The target is phosphohistidine phosphatase SixA from Desulfarculaceae.

Target sequence: MEIYLMQHGPNLPPEQDPQEGLSPEGEVVVSRTAVALARLALHPGLMISSPKARARQSADIVSRALNYDPTQILVSDQVKAMTEPGDTLQFLAAQQEQAPLLVVGHLPNLAKVTAGLLSAAGQAQVDFQRGGVCALQVEDLPRGKGKLLWYLPPAVTALMAN

Starting nanobody, numbered sequentially along its chain: QVQLVETGGGLVQPGGSLRLSCTASGFIFSLLIGTWYRQAPGKQRELVAVILPDGSSANYTDSVRGRFTISRDNTKNMVYLQMNSLKPEDTAVYYCNVLNLMSWGQGTQVTVSS

Modelled complex:
């Protein structure tokens, strides 16, 4: 199965927005990533977002570009920044019949989940950037032995969107 | 993991042309996004061009648009960079990348010198 792990776009600091929603620049970054994913013809069976405004807003932008019904986005605390990666992996395993999965989440959780999927020891690293997307192929959740298909940082998705 | 080998660099006069090649192995090549980067002496590595897995779309940075052409041949597992109208500022080590990983190959040196 395929899993896509996206970090939310750049957000406003709490002084400017107590909800820490996407900044205007973050909306542009996420919009470009959404176009890049659409050009790759991604068709997620299930989109998942953390409840944080920056993640929900990012997921909404991506859903529209992929013609995915935004009311069907599964919002879960299990993909929040400080969620234990083991708990996140068990949550994703419960959803695996709806693969491909697209998750909009946060660091450090996404980095730890990705490392756990790529190696049994959890030592592989993907250097996530806000608005970037990592694609994995996995045989069985929640176990490791996943293969990295690609990682697209925002600089690459911006170029793909031109 | 994917193994990437860059070839085709060399010394060329301003206005000249070179064709760089990238061979990728270890994955289903037709599913990979092709990219070229370059690193000039004393500068950070920069993205130059990108091509979609099916070759349907290619995009470039402004500094090379109209002069460079990225292409691919999925039957040979190759990504190419045709560089025309070369300028001294194009002097760099050129790297391909098909997974956008933090791992880099040896690259191929391009030197444009009058």
């Amino acid at each position: 199965m395929e899993i896509y792990l996206m970090q939310h776009g750049p957000n406003l600091p709490p002084e400017q927005d107590p909800q820490e929603g996407l900044s205007p620049e973050g909306e542009v970054v996420v919009s470009r990533t959404a176009v890049a994913l659409a050009r790759l013809a991604l068709h997620p069976g299930l989109m998942i977002s953390s409840p944080k405004a920056r993640a929900r807003q990012s997921a909404d932008i991506v859903s529209r570009a992929l013609n995915y019904d935004p009311t069907q986005i599964l919002v879960s605390d299990q993909v929040k920044a400080m969620t234990e990666p083991g708990d996140t992996l068990q949550f994703l395993a419960a959803q695996q019949e709806q693969a491909p999965l697209l998750v909009v989440g946060h660091l450090p959780n996404l980095a730890k989940v990705t490392a756990g999927l790529l190696s049994a020891a959890g030592q592989a690293q993907v250097d996530f950037q806000r608005g970037g997307v990592c694609a994995l192929q996995v045989e069985d959740l929640p176990r490791g032995k996943g293969k990295l298909l690609w990682y697209l940082p925002p600089a690459v998705t911006a170029l793909m969107a031109n | 993991q994917v193994q990437l080998v860059e070839t085709g660099g060399g010394l060329v006069q301003p206005g000249g042309s070179l064709r760089l090649s990238c061979t990728a192995s270890g994955f289903i090549f037709s599913l990979l996004i092709g990219t070229w980067y370059r690193q000039a002496p004393g500068k950070q590595r920069e993205l130059v061009a990108v091509i979609l897995p099916d070759g349907s779309s290619a995009n470039y940075t402004d500094s090379v648009r109209g002069r460079f052409t990225i292409s691919r041949d999925n039957t040979k597992n190759m990504v190419y960079l045709q560089m025309n109208s070369l300028k001294p500022e194009d002097t760099a080590v050129y790297y391909c990348n098909v997974l956008n990983l933090m791992s880099w190959g040896q690259g191929t040196q391009v030197t444009v010198s009058s």

Every structure and effect on binding described here comes from computation, not from experiment.

Problem: What does L32G, in the binder's CDR1, do?

Solution: The mutant is predicted to bind far more tightly and becomes the parent sequence. Leucine and glycine both only graze target Leu149, but binder Ile33 gains contact with target Trp150, while binder Asn100 loses its hydrogen bond to the target's Tyr151 backbone. Glycine may free the loop to settle differently.

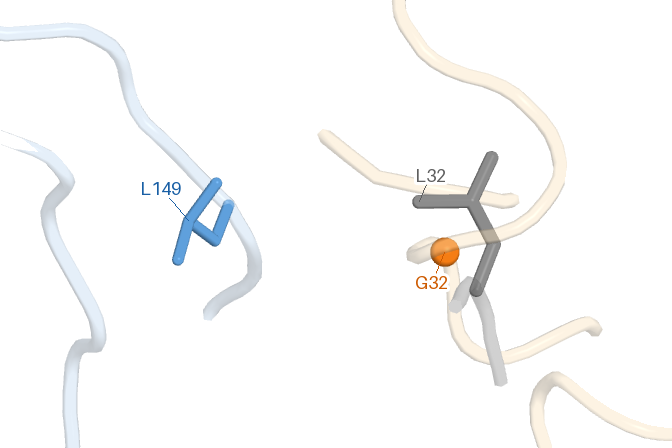
L32G near target Leu149, with the old side chain gray, the new residue orange and the target blue. Each close-up shows one of several predicted models, with close polar atoms joined by dashes; only those that persist from model to model count as bonds in the text.

Problem: How does L99S, in CDR3, fare?

Solution: Predicted binding is about the same, so the parent sequence stays. Leucine rests against target Leu149, whereas serine hydrogen-bonds to that residue's backbone, touches Trp150 and pairs backbones with Tyr151. The gains and loss apparently cancel.

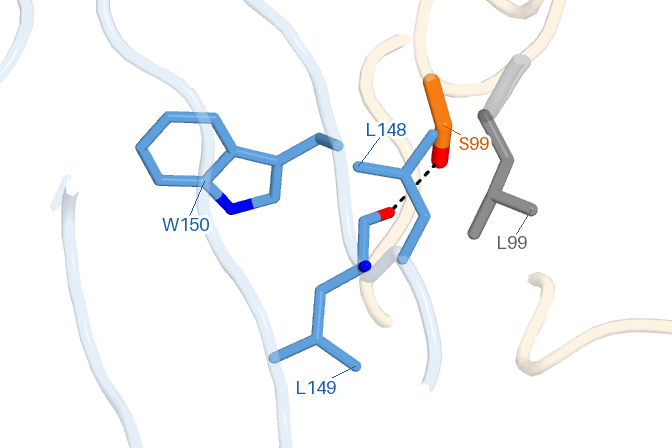
L99S beside target Leu148, Leu149 and Trp150.

Problem: What if L31M in CDR1 accompanies L99T in CDR3?

Solution: Tighter binding is predicted, and both substitutions are kept. Met31 lies against target Leu149, which Leu31 only brushed. Thr99 trades target Leu149 for Leu148 and pairs backbones with Tyr151. Binder Asn100 regains its bond to target Tyr151, and binder Leu101 reaches target Val126. Neither substitution can be credited alone.

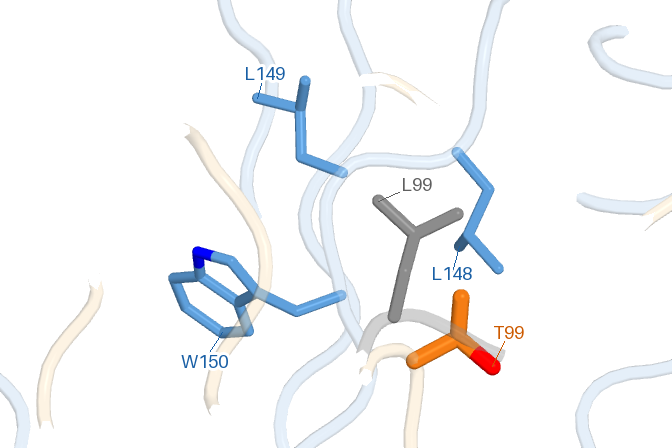
L99T beside target Leu148, Leu149 and Trp150.

Problem: Does removing a methyl group with T99S matter?

Solution: The mutant is predicted to bind about as tightly, and Thr99 stays. Serine keeps the backbone pairing with target Tyr151, exchanging Leu148 for Trp150 contact and a hydrogen bond to the Leu149 backbone. Binder Leu101 leaves target Tyr151. Either small hydroxyl side chain seems acceptable.

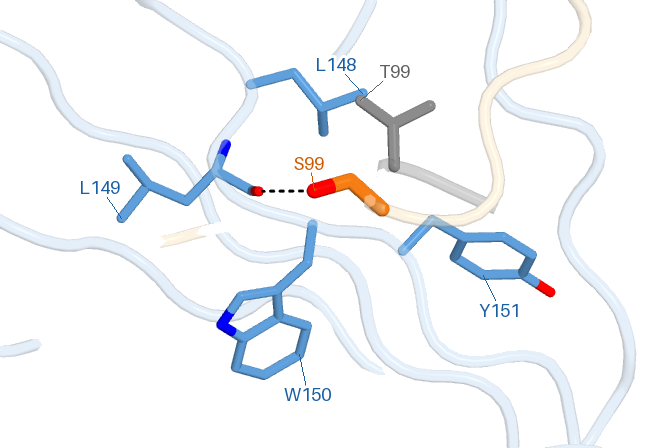
T99S with target Leu148 through Tyr151.

Problem: What about restoring leucine with T99L?

Solution: This mutant is predicted to bind more weakly and is dropped. Pairing with target Tyr151 survives, but the side chain moves from target Leu148 to Trp150, and binder Leu101 loses target Tyr151. Binder Asn59 gains a hydrogen bond to the target's Leu159 backbone. Serine tolerates the same losses, so the contacts do not fully explain this.

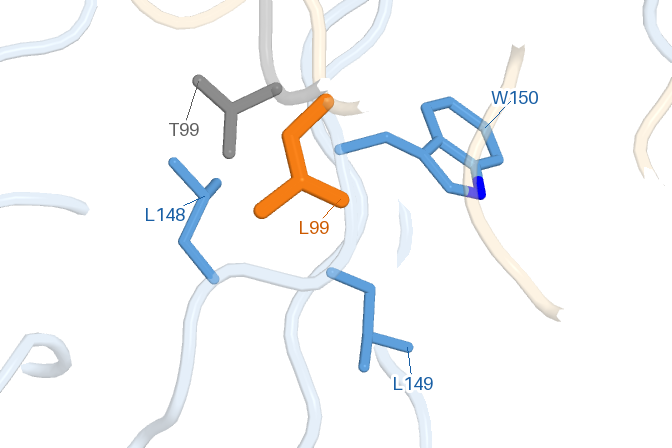
T99L beside target Leu148, Leu149 and Trp150.

Problem: What follows from V50W in CDR2 with N100S in CDR3?

Solution: Predicted binding is far weaker, and neither is kept. In the parent sequence, Val50 nestles against target Leu159 and Met160, and Asn100 bonds to the target's Tyr151 backbone. The mutant cannot be placed reliably on the target, so crowding by tryptophan is only a guess.

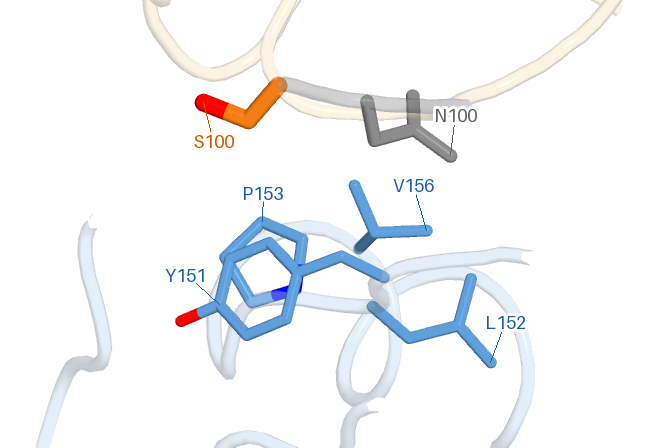
N100S near target Tyr151, Leu152, Pro153 and Val156.

Problem: How does L101F, in CDR3, compare?

Solution: It is predicted to bind much more weakly, so Leu101 stays. Leucine contacts target Val126, Leu148 and Tyr151; phenylalanine keeps only Tyr151 and adds Pro153. Binder Thr99 loses target Leu148, and binder Asn100 its hydrogen bond. The rigid ring may displace CDR3, outweighing new contacts from binder Ile33, Asn59 and Met102.

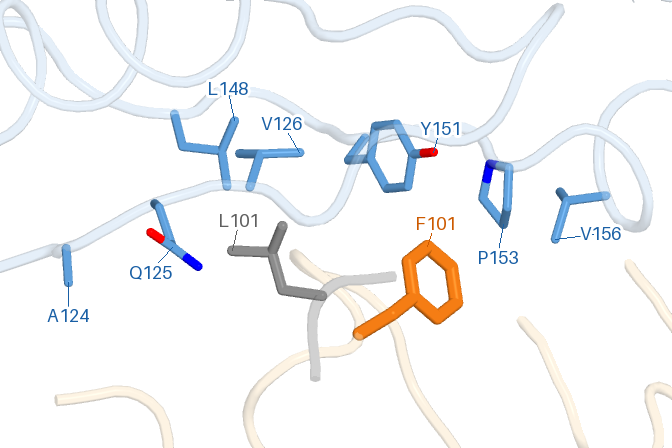
L101F among target residues including Val126, Leu148, Tyr151 and Pro153.

Problem: What does M31F do in CDR1?

Solution: Predicted binding hardly changes, and Met31 remains. Both side chains lean on target Leu149, suggesting that either hydrophobic shape serves. Binder Asn59 gains a hydrogen bond to the target's Leu159 backbone without evident benefit.

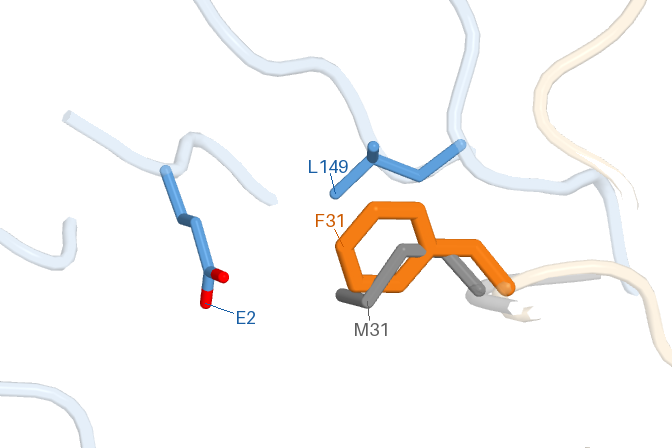
M31F near target Glu2 and Leu149.

Problem: Suppose V50M in CDR2 is combined with N100P in CDR3?

Solution: The pair is predicted to bind far more weakly and is discarded. No dependable model shows what replaces the contacts with target Leu159, Met160 and Tyr151. Methionine is longer than valine, and proline restricts the backbone and lacks asparagine's amide, so either could be responsible.

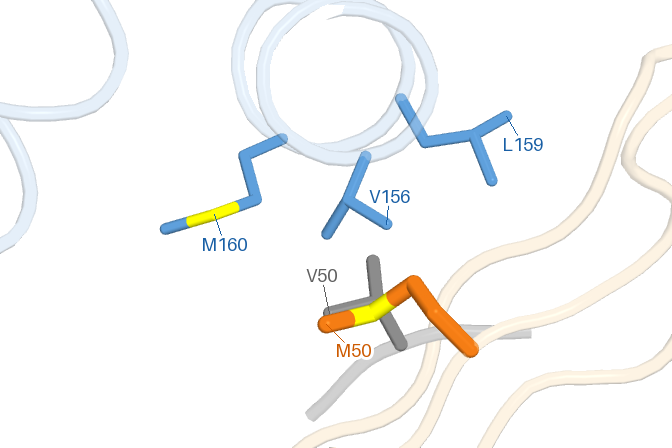
V50M near target Val156, Leu159 and Met160.

Problem: What happens when L101G removes a CDR3 side chain?

Solution: The mutant is predicted to bind more tightly and becomes the parent sequence. Glycine gives up leucine's packing against target Val126, Leu148 and Tyr151, merely skimming Gln125 and Leu148. However, binder Met102 now lies against target Gln125, and their backbones hydrogen-bond. A small, flexible residue probably lets its neighbor approach this target loop.

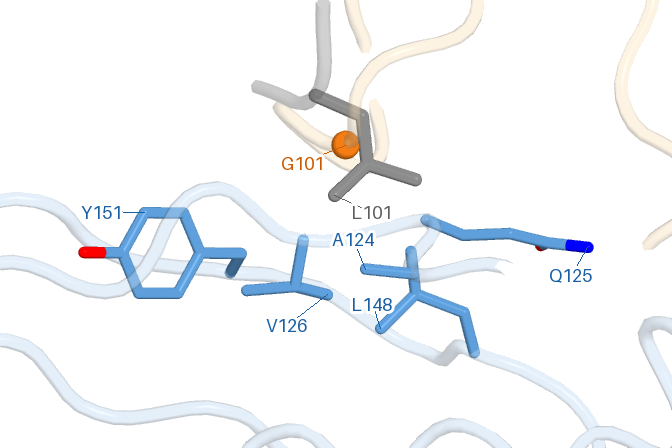
L101G with target Ala124, Gln125, Val126, Leu148 and Tyr151.

Problem: How do M31H in CDR1 and T99K in CDR3 fare together?

Solution: Weaker binding is predicted, so the parent sequence stands. His31 retains target Leu149, while Lys99 keeps threonine's contacts and adds a hydrogen bond to the target's Leu148 backbone. Binder Ile33 gains target Met160, but binder Met102 abandons target Gln125 for Leu148. Greater polarity may suit these leucines poorly, though the substitutions are not separated.

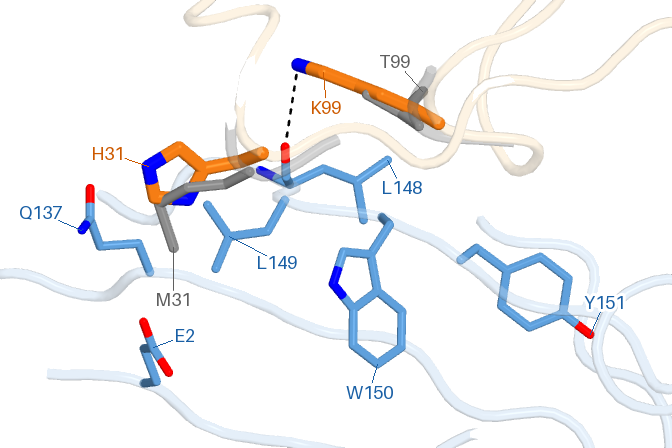
T99K and M31H with target residues including Leu148 through Tyr151.

Problem: What is the effect of I28T with T35I, both in CDR1?

Solution: The prediction is essentially unchanged, and neither is adopted. Position 28 loses a glancing contact with target Gln137, and position 35 still only brushes target Val156. Binder Thr99 gains target Leu149, while binder Met102 loses its backbone bond to target Gln125. Both substituted positions appear peripheral.

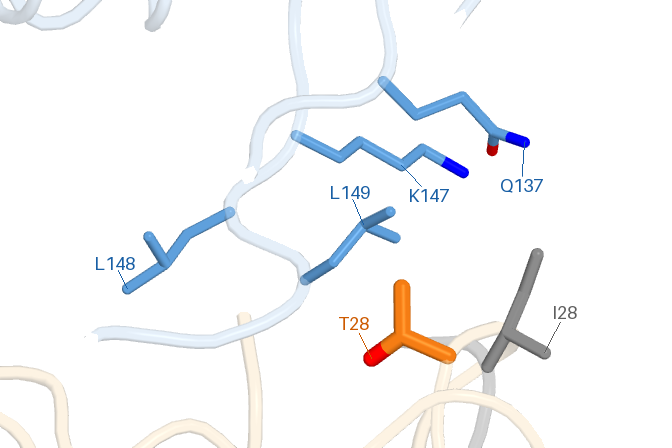
I28T near target Gln137, Lys147, Leu148 and Leu149.

Problem: What about N59S in CDR2 with G101R in CDR3?

Solution: This mutant is predicted to bind far more weakly and is set aside. Ser59 keeps contact with target Leu159 and adds a hydrogen bond to its backbone. Arg101 reaches target Tyr151, while binder Thr99 loses target Leu148 and binder Met102 its bond to target Gln125. The resemblance to L101F implicates bulk at 101 without isolating it.

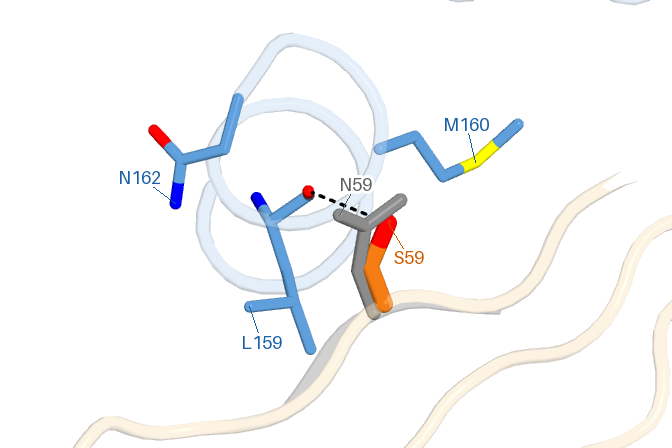
N59S near target Leu159, Met160 and Asn162.

Problem: Does P53W, in CDR2, alter binding?

Solution: With tryptophan the nanobody is predicted to bind more weakly, so Pro53 stays. Both residues touch target Leu40, but binder Ile33 loses that contact. Binder Thr35 gains target Val156, and binder Met102 shifts from target Gln125 to Leu148. The large ring may tilt the binder.

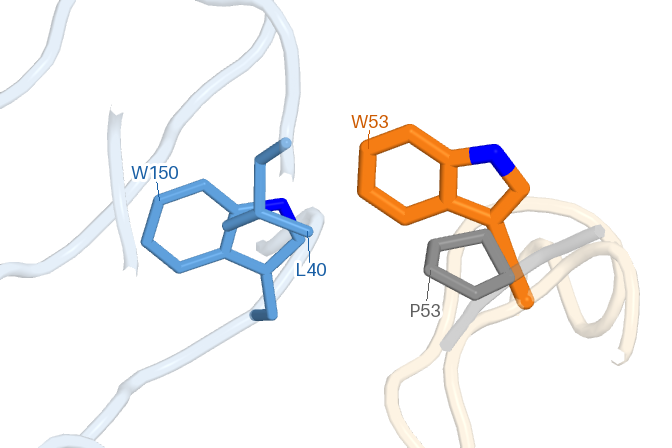
P53W near target Leu40 and Trp150.

Problem: What does T99L do now that the binder carries Gly101?

Solution: It is predicted to bind about equally well, and Thr99 is retained. Leucine preserves the backbone pairing with target Tyr151 and swaps Leu148 for Val156, while binder Met102 loses target Gln125. Leucine's earlier cost apparently depends on the surrounding loop.

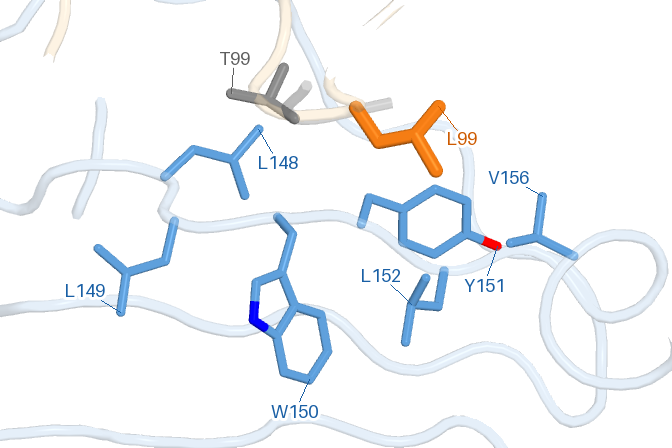
T99L with target Leu148 through Leu152 and Val156.

The best design carries L31M, L32G, L99T and L101G, and is predicted to bind far more tightly than the starting nanobody.

Final sequence: QVQLVETGGGLVQPGGSLRLSCTASGFIFSMGIGTWYRQAPGKQRELVAVILPDGSSANYTDSVRGRFTISRDNTKNMVYLQMNSLKPEDTAVYYCNVTNGMSWGQGTQVTVSS

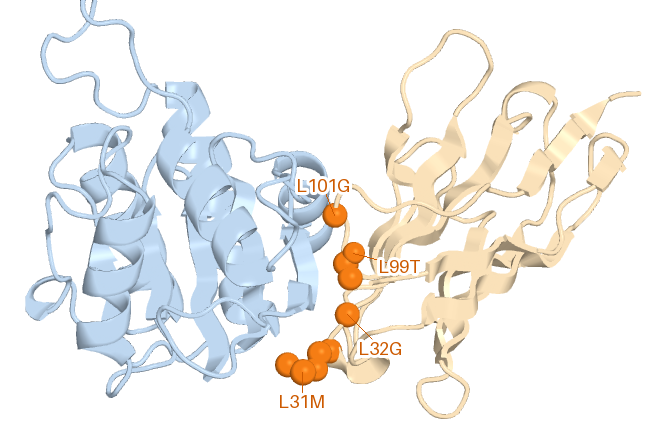
The final complex, with the target pale blue, the binder pale orange and the changed side chains as orange spheres.

For this target, the predictions favor hydrophobic packing backed by backbone hydrogen bonds. Binder Met31, for which phenylalanine also serves, covers target Leu149, and binder Ile33 meets target Leu40, Trp150 and Leu152. Binder Pro53 shares that Leu40 contact, while binder Leu47, Val50 and Asn59 cover the target helix bearing Val156, Leu159 and Met160.

In CDR3, they favor a small hydroxyl residue at 99, whose backbone pairs with target Tyr151, and glycine at 101, with binder Met102 reaching target Gln125 and Asp127. Glycine is also favored at binder position 32, and both glycines seem to help by letting their neighbors fit.

The predictions disfavor bulk at binder positions 53 and 101, as well as the tested pairs that enlarge Val50 while replacing Asn100, or put histidine at 31 with lysine at 99. An added hydrogen bond alone is no assurance of tighter predicted binding.